The target is the RNA chaperone Hfq from Priestia megaterium.

Target sequence: MKQSVNIQDQFLNQLRKENIYVTVFLLNGFQLRGLIKGFDNFTVLIESEGKQRNVAKKKALFLLVQNPSILICLEIK

Starting minibinder: PLALIARYALIAQKKIEAEGPDDVEALRRAADRAGREMLEALQKHMPVEFVRAEADEEGTVILHFNQLPPPNQ

This is the structural model for those sequences.
Amino acid sequence: MKQSVNIQDQFLNQLRKENIYVTVFLLNGFQLRGLIKGFDNFTVLIESEGKQRNVAKKKALFLLVQNPSILICLEIK
Amino acid sequence: PLALIARYALIAQKKIEAEGPDDVEALRRAADRAGREMLEALQKHMPVEFVRAEADEEGTVILHFNQLPPPNQ
Repeated sequence: MKQSVNIQDQFLNQLRKENIYVTVFLLNGFQLRGLIKGFDNFTVLIESEGKQRNVAKKKALFLLVQNPSILICLEIK
Repeated sequence: PLALIARYALIAQKKIEAEGPDDVEALRRAADRAGREMLEALQKHMPVEFVRAEADEEGTVILHFNQLPPPNQ
């Protein structure tokens, strides 16, 4: 059984556990701001404006601004 | 301001992809270079410093910047 070290999952899980709002930018130029409700290997469930939306991890950039920190989570491969 | 950051982050993403890093240390170094270029662009618009780039073997990069507010904020 493979134990995976994945900094995106650690990032997303911390946002979910702490109820931290994140801004998600999609490759098609759309953005949404919401709370991470869960995620799996391929998708992230985000609650935005009272609606839950599934976002593909490969099609999203996650931006967190928590003064003073700005964190950008990117997928390259 | 969030859209601006995202625009430069997408540029950074493309630069890292263009370098074609093939291991985690190459990826982190490419991300560090791209992050410092992004810093130069962002500094034209806001007081900011670049802290570090993180990478893993899955191809994820995290770029960490700090905002530099005035001392009395």

Every structure and every effect on binding here comes from a computer prediction, not a measurement.

What do Ala9Asn, Val48Thr and Phe65Trp do to the starting binder, our first reference? Ala9 and Val48 only graze the target, while Phe65 pairs its backbone with target Ile70 and rests against Ile72. Predicted affinity falls sharply, and no reliable complex emerges to show which change is responsible.

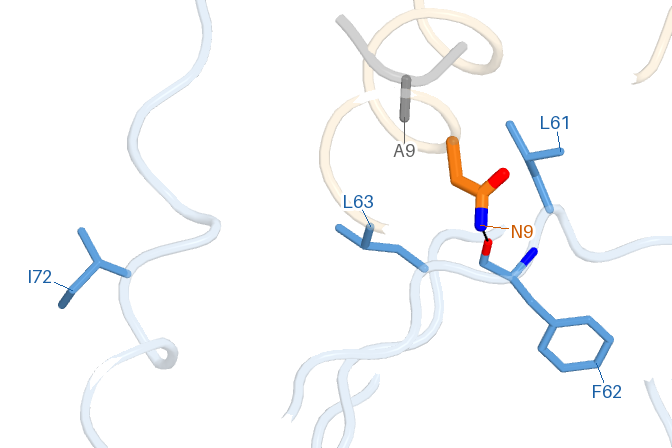
Ala9Asn near target Leu61, Leu63 and Ile72, with the old side chain gray, the new one orange and target residues blue. Here and below, any dashes link polar atoms that lie close in one sampled model; some don't hold up in repeat predictions, and the text doesn't count them.

How about His64Phe with Gln67Met, on the binder's second strand? His64 touches target Leu71, and Gln67 meets target Pro68 and Ile70. Computed binding goes down. Both replacements keep their partners, and although binder Met38 displaces binder Leu63 as a contact of target Ile72, the cause is unclear.

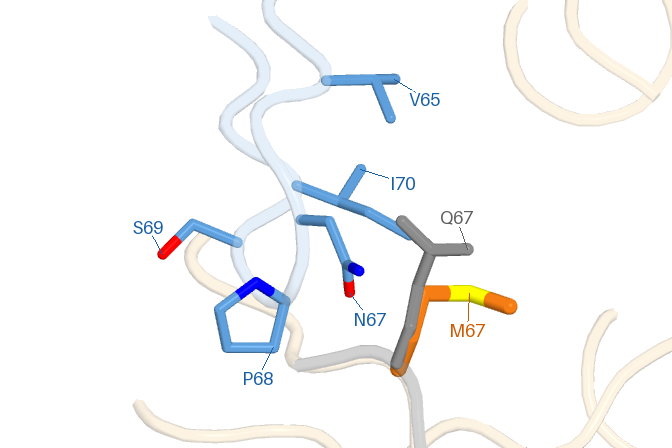
Gln67Met beside target Pro68 and Ile70.

What happens with Leu2Trp and Glu17Gln in the first helix? Leu2 lies against target Leu63 and Val65, and Glu17 against target Ile76. The pair is predicted to be harmful. Trp2 leaves target Leu63 for Thr23 and Arg33, while Gln17 adds a hydrogen bond to the target's Ile76 backbone. The lost hydrophobic contact may outweigh these gains.

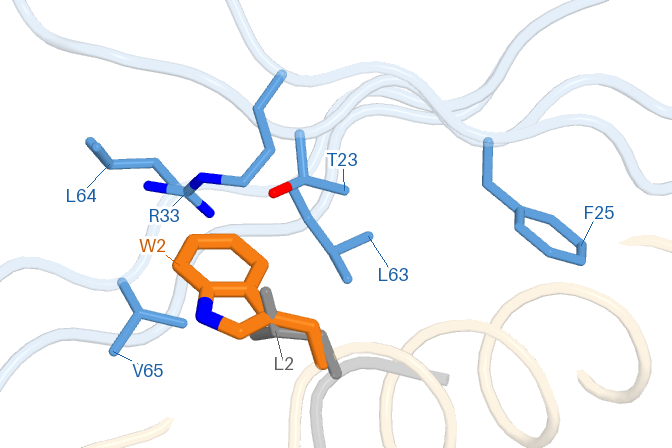
Leu2Trp among target Thr23, Arg33, Leu63 and Val65.

What if the candidate carries Leu2Arg, Gln13Lys and Glu58Asp? Leu2 contacts target Leu63 and Val65, Gln13 meets target Leu74 and the Glu75 backbone, and Glu58, in a loop, touches target Asn6. Predicted affinity rises, making this the reference.

Arg2 hydrogen-bonds to target Thr23 and lies along Phe25 and Leu63, despite the nearby positive charge of Arg33. Lys13 adds contacts with target Leu27 and Ile76, and Asp58 hydrogen-bonds to target Asn6. Arginine and lysine have long carbon stems that can cover hydrophobic surface, which may help, but any of the three changes could account for the gain.

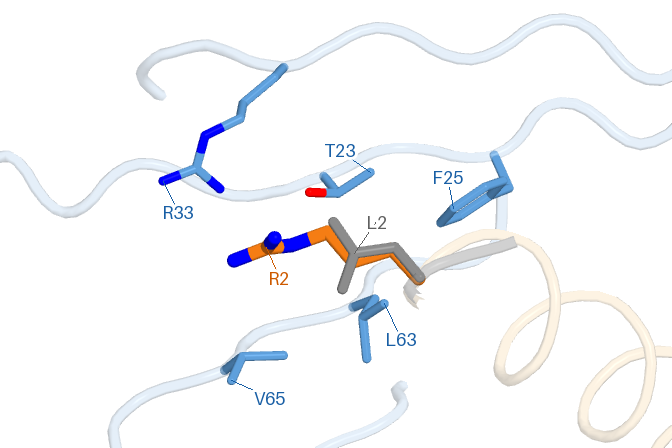
Leu2Arg with target Thr23, Phe25, Arg33 and Leu63.

How do two phenylalanines, Ala55Phe and Ile62Phe, fare? Ala55 skims target Ile7, and Ile62 nestles among target Ile7, Phe11 and Cys73. Computed binding drops. Phe55 remains peripheral, Phe62 additionally reaches target Gln8, and binder Leu27 loses target Ile76. The extra bulk may shift the fit.

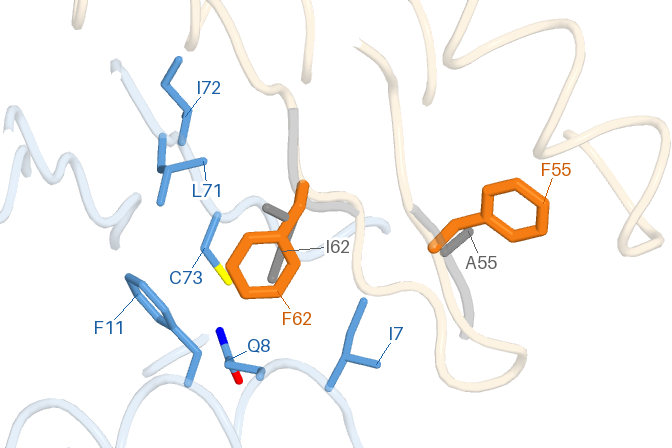
Ile62Phe and Ala55Phe near target Ile7, Phe11 and Cys73.

What follows from Leu27Asp, Glu54Lys and Asp58Lys? Leu27, in the binder's second helix, leans on target Ile76, Glu54 brushes target Ile7, and Asp58 bonds to target Asn6. Predicted affinity plunges, leaving no dependable binding arrangement. A charge against isoleucine is a plausible cause, as are the two charge reversals.

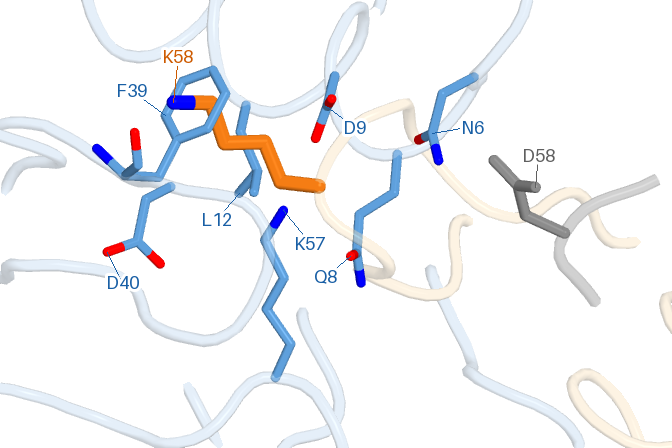
Asp58Lys overlaid on the reference pose, near target Asn6, Gln8 and Asp9.

Do Glu54Met and Asp56Asn, on the first strand, make a difference? Glu54 hardly reaches target Ile7, whereas Asp56 touches it and hydrogen-bonds to its backbone. They are predicted to be very harmful. Met54 stays marginal, Asn56 bonds to the backbone of target Val5 instead, and binder Glu17 loses target Lys77. The original hydrogen bond may be an important anchor.

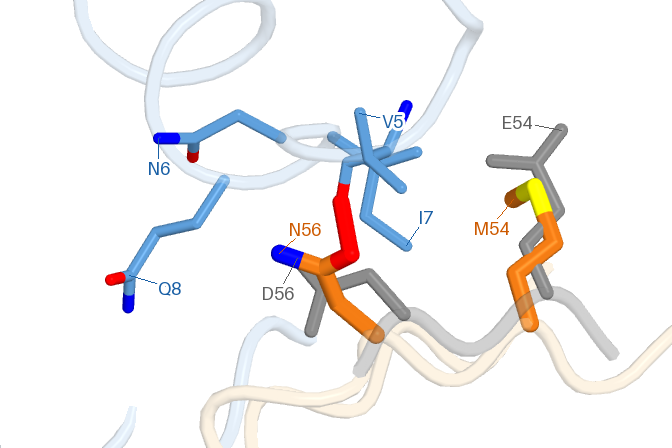
Asp56Asn and Glu54Met beside target Val5, Asn6 and Ile7.

What about Ile16Lys, Leu27Phe and Glu54Leu? Binder Ile16 and Leu27 both press on target Ile76, while Glu54 sits at the fringe of target Ile7. Computed binding goes down steeply, and the binder's placement becomes uncertain. Adding charge and bulk around Ile76 could spoil a close hydrophobic fit.

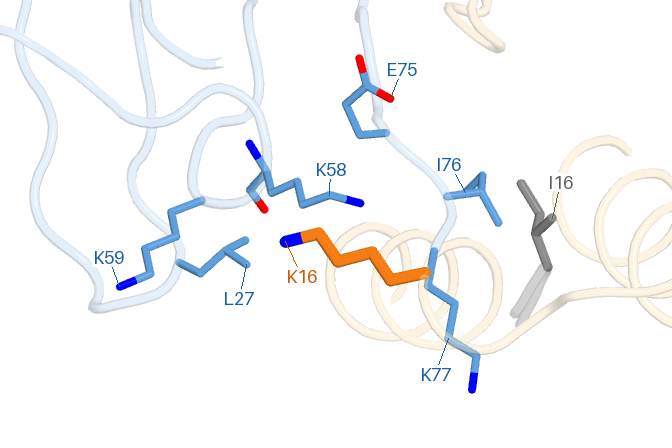
Ile16Lys overlaid on the reference pose, near target Ile76 and Lys77.

Where do Arg2Met, Asp56Ile and Leu63Thr lead? Arg2 and Asp56 hydrogen-bond to target Thr23 and Ile7, respectively, and binder Leu63 covers target Ile72 and Leu74. Predicted affinity falls a long way, with no trustworthy complex to inspect. Removing two hydrogen-bonding side chains while shrinking a hydrophobic one probably costs too much.

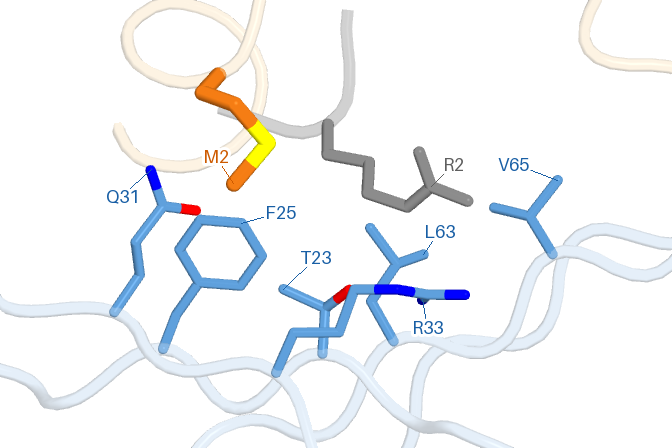
Arg2Met overlaid on the reference pose, near target Thr23, Phe25 and Arg33.

What is the effect of Arg2Glu with Gln67Tyr? Arg2 bonds to target Thr23 close to Arg33, and Gln67 lies on target Pro68 and Ile70. The pair is predicted to be harmless, without a clear gain, so the reference stays. Glu2 keeps the hydrogen bond but loses target Phe25, and Tyr67 preserves the old contacts. Position 2 apparently accepts either charge.

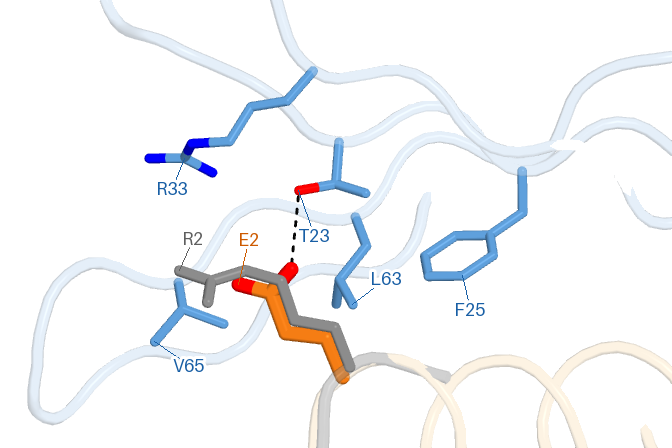
Arg2Glu with target Thr23, Phe25 and Arg33.

And Leu27Asp together with Gln67Met? Binder Leu27 contacts target Ile76, while Gln67 pairs with the backbone of target Pro68. Computed binding drops heavily, and no convincing complex forms. Since Met67 kept its contacts in an earlier candidate, suspicion falls mainly on placing aspartate beside the hydrophobic Ile76.

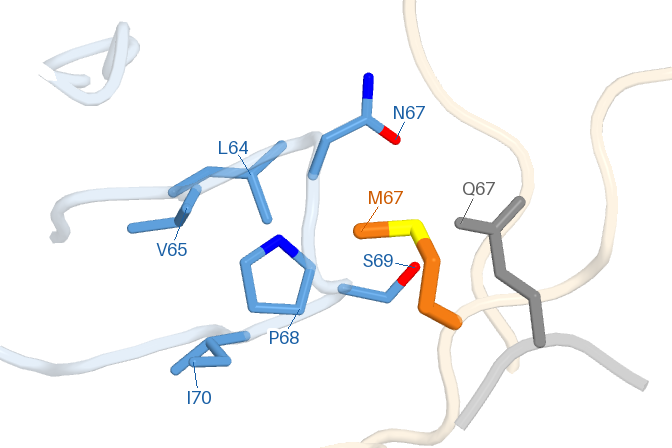
Gln67Met near target Pro68, Ser69 and Ile70.

How does the binder respond to Glu17Phe and Leu63Asp? Glu17 touches target Ile76 and Lys77, and binder Leu63 sits over target Ile72 and Leu74. The changes are predicted to be severely harmful, and the binding geometry is unresolved. Burying a carboxylate against two hydrophobic side chains is a likely penalty, though Phe17 may contribute.

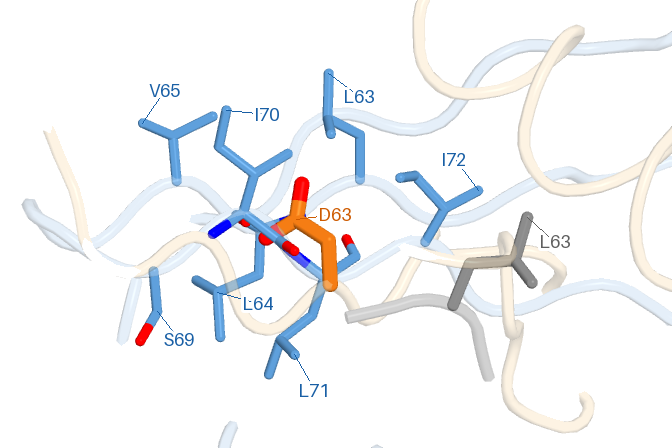
Leu63Asp overlaid on the reference pose, near target Ile70, Leu71 and Ile72.

What comes of Ile5Thr, Glu17Asp and Asp56Leu? Ile5 fits against target Leu63, Ile70 and Ile72, Glu17 reaches target Ile76 and Lys77, and Asp56 bonds to target Ile7. Predicted affinity falls sharply, and the binder cannot be placed reliably. Threonine offers less hydrophobic surface and leucine cannot replace aspartate's hydrogen bond, so both may matter.

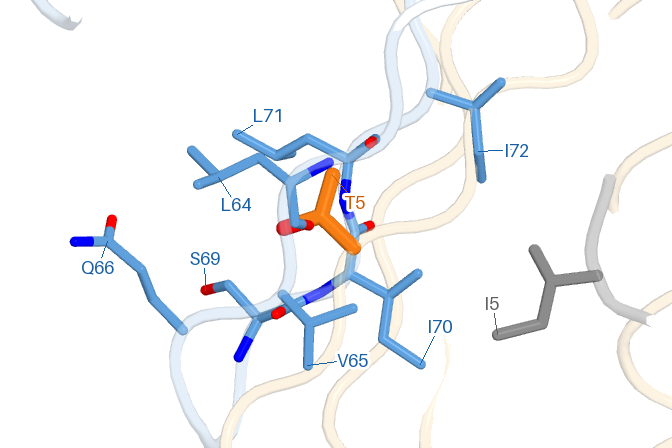
Ile5Thr overlaid on the reference pose, near target Val65, Ile70 and Ile72.

What do Gly20Leu and Leu63Trp bring? Gly20 occupies a loop with no lasting target contact, and binder Leu63 rests on target Ile72 and Leu74. Computed binding goes up, and this candidate becomes the reference.

Trp63 keeps both partners and the backbone bond to Ile72, Leu20 makes no stable target contact, and the first helix sheds a few contacts. The broad tryptophan ring may cover the hydrophobic patch better, although an indirect effect of Leu20 cannot be excluded.

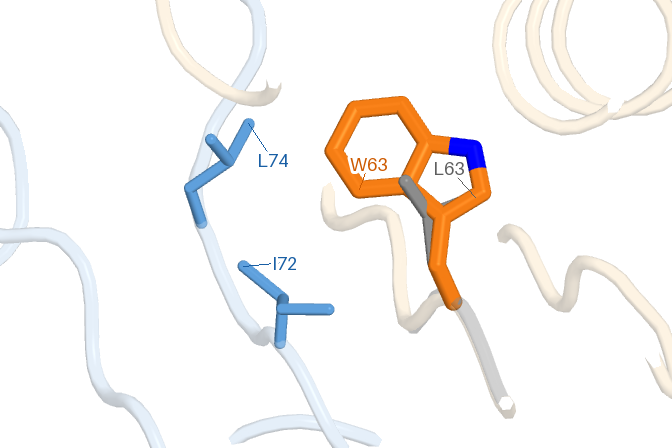
Leu63Trp against target Ile72 and Leu74.

How do Arg2Asp, Ile62Met and Trp63Val compare? Arg2 bonds to target Thr23 near Arg33, Ile62 contacts target Ile7, Phe11, Leu71 and Cys73, and Trp63 covers target Ile72 and Leu74. Predicted affinity falls. Asp2 gains a salt bridge to target Arg33 and Met62 keeps its partners, but Val63 retains only the backbone bond. Lost packing seems to outweigh the new charge pair.

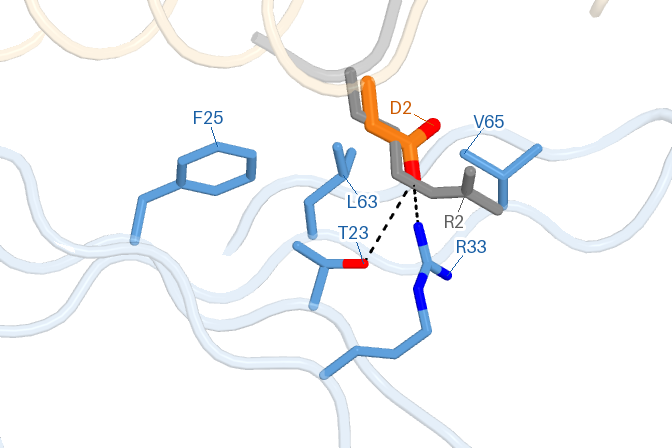
Arg2Asp with target Thr23, Arg33 and Leu63.

Do Lys13Ala and Asn66Gln shift anything? Lys13 lies across target Leu74 and Ile76, while Asn66 just brushes target Pro68 and Ser69. Computed binding holds about level, and the reference is kept. Ala13 largely lets go, and Gln66 settles against target Pro68. Either these contacts matter little or the effects cancel.

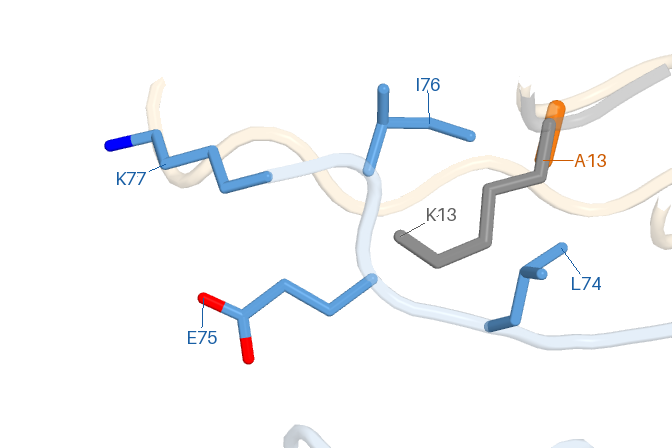
Lys13Ala beside target Leu74 and Ile76.

What about pairing Ile5Phe with Asp56Leu? Ile5 now touches target Ile70 and Ile72, and Asp56 still bonds to the target's Ile7 backbone. This is predicted to be highly harmful, with no credible docked structure. Every candidate replacing Asp56 has fared badly, which points to its hydrogen bond, though Phe5 could also crowd the interface.

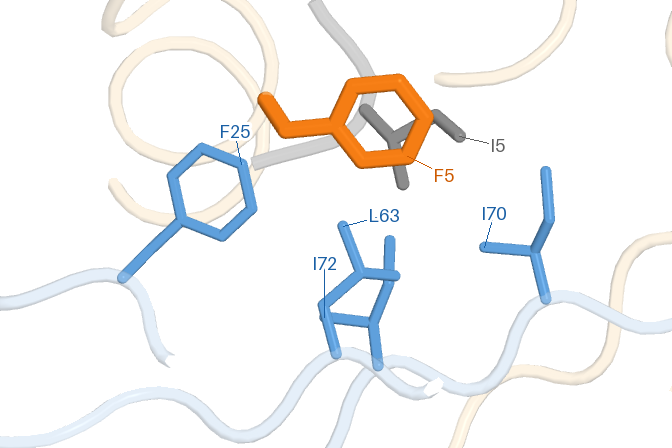
Ile5Phe among target Phe25, Leu63, Ile70 and Ile72.

How do Arg2Lys and Leu10Val play out? Arg2 contacts target Thr23, Phe25 and Leu63, and Leu10 touches target Leu61. Predicted affinity is essentially unchanged, and neither change is kept. Lys2 preserves arginine's contacts, while the shorter Val10 scarcely reaches Leu61, suggesting some slack there.

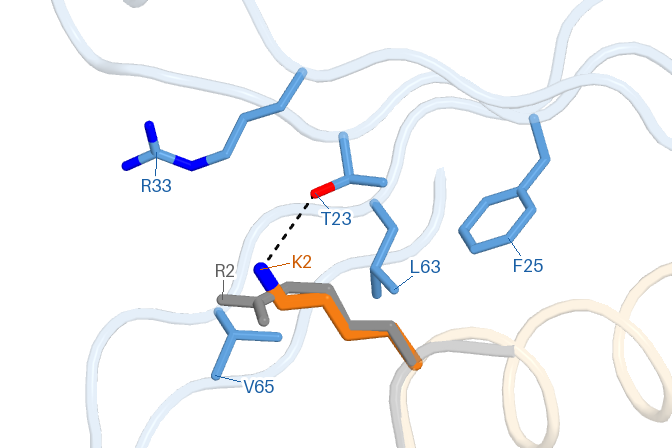
Arg2Lys with target Thr23, Phe25 and Leu63.

What happens with Lys13Arg and Glu54Asp? Lys13 rests on target Leu74 and Ile76, and Glu54 grazes target Ile7. Computed binding stays about the same, so the reference stands. Arg13 adds a hydrogen bond to the backbone of target Glu75, and Asp54 remains peripheral. Competition from water may leave the new bond worth little.

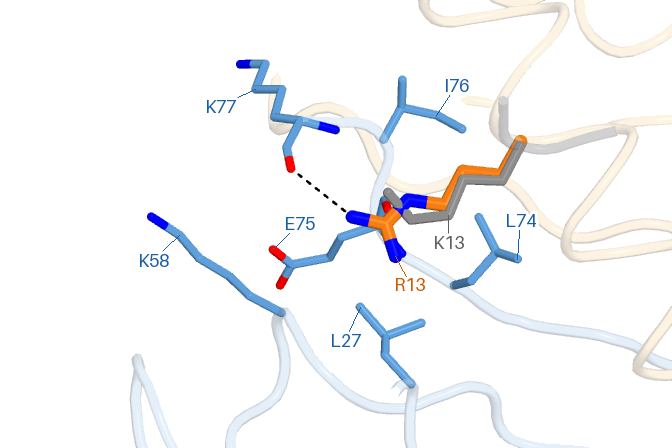
Lys13Arg near target Leu74, Glu75 and Ile76.

The best design overall carries Leu2Arg, Gln13Lys, Gly20Leu, Glu58Asp and Leu63Trp. Its predicted binding is far better than the starting design's, and its interface is modelled with confidence.

Final sequence: PRALIARYALIAKKKIEAELPDDVEALRRAADRAGREMLEALQKHMPVEFVRAEADEDGTVIWHFNQLPPPNQ

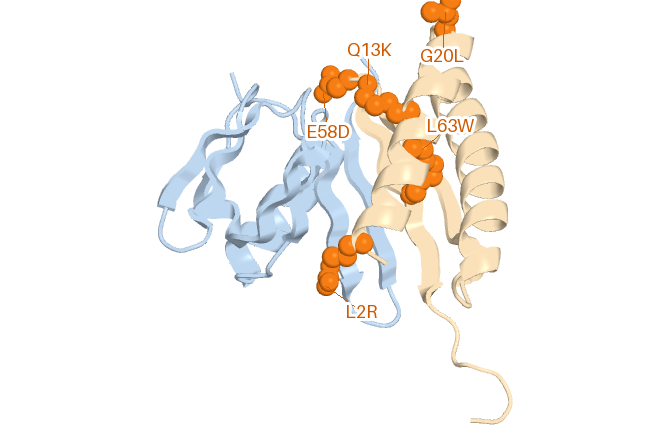
The final complex, with the target pale blue, the binder pale orange and side chains that differ from the start as orange spheres.

The predictions favor a binder that pairs a strand with this target, using the backbones of binder positions 59, 61, 63, 65 and 67 against target Ile76, Leu74, Ile72, Ile70 and Pro68. Around that seam, they favor hydrophobic side chains of suitable size: tryptophan or leucine at 63 over target Ile72 and Leu74, Ile62 against target Ile7 and Phe11, Ile5 against target Ile70 and Ile72, and Ile16 and Leu27 around target Ile76.

The preferred polar contacts are binder Asp56 to the target's Ile7 backbone, Asp58 to target Asn6, and a long side chain of either charge at position 2 that hydrogen-bonds to target Thr23. Binder positions 10, 13 and 66 look more forgiving. Because changes always come in groups, these assignments are inferences, but the predictions argue against replacing Asp56, putting charge at binder positions 27 or 63, shrinking 63, or fitting aromatic rings at 5, 27 and 62.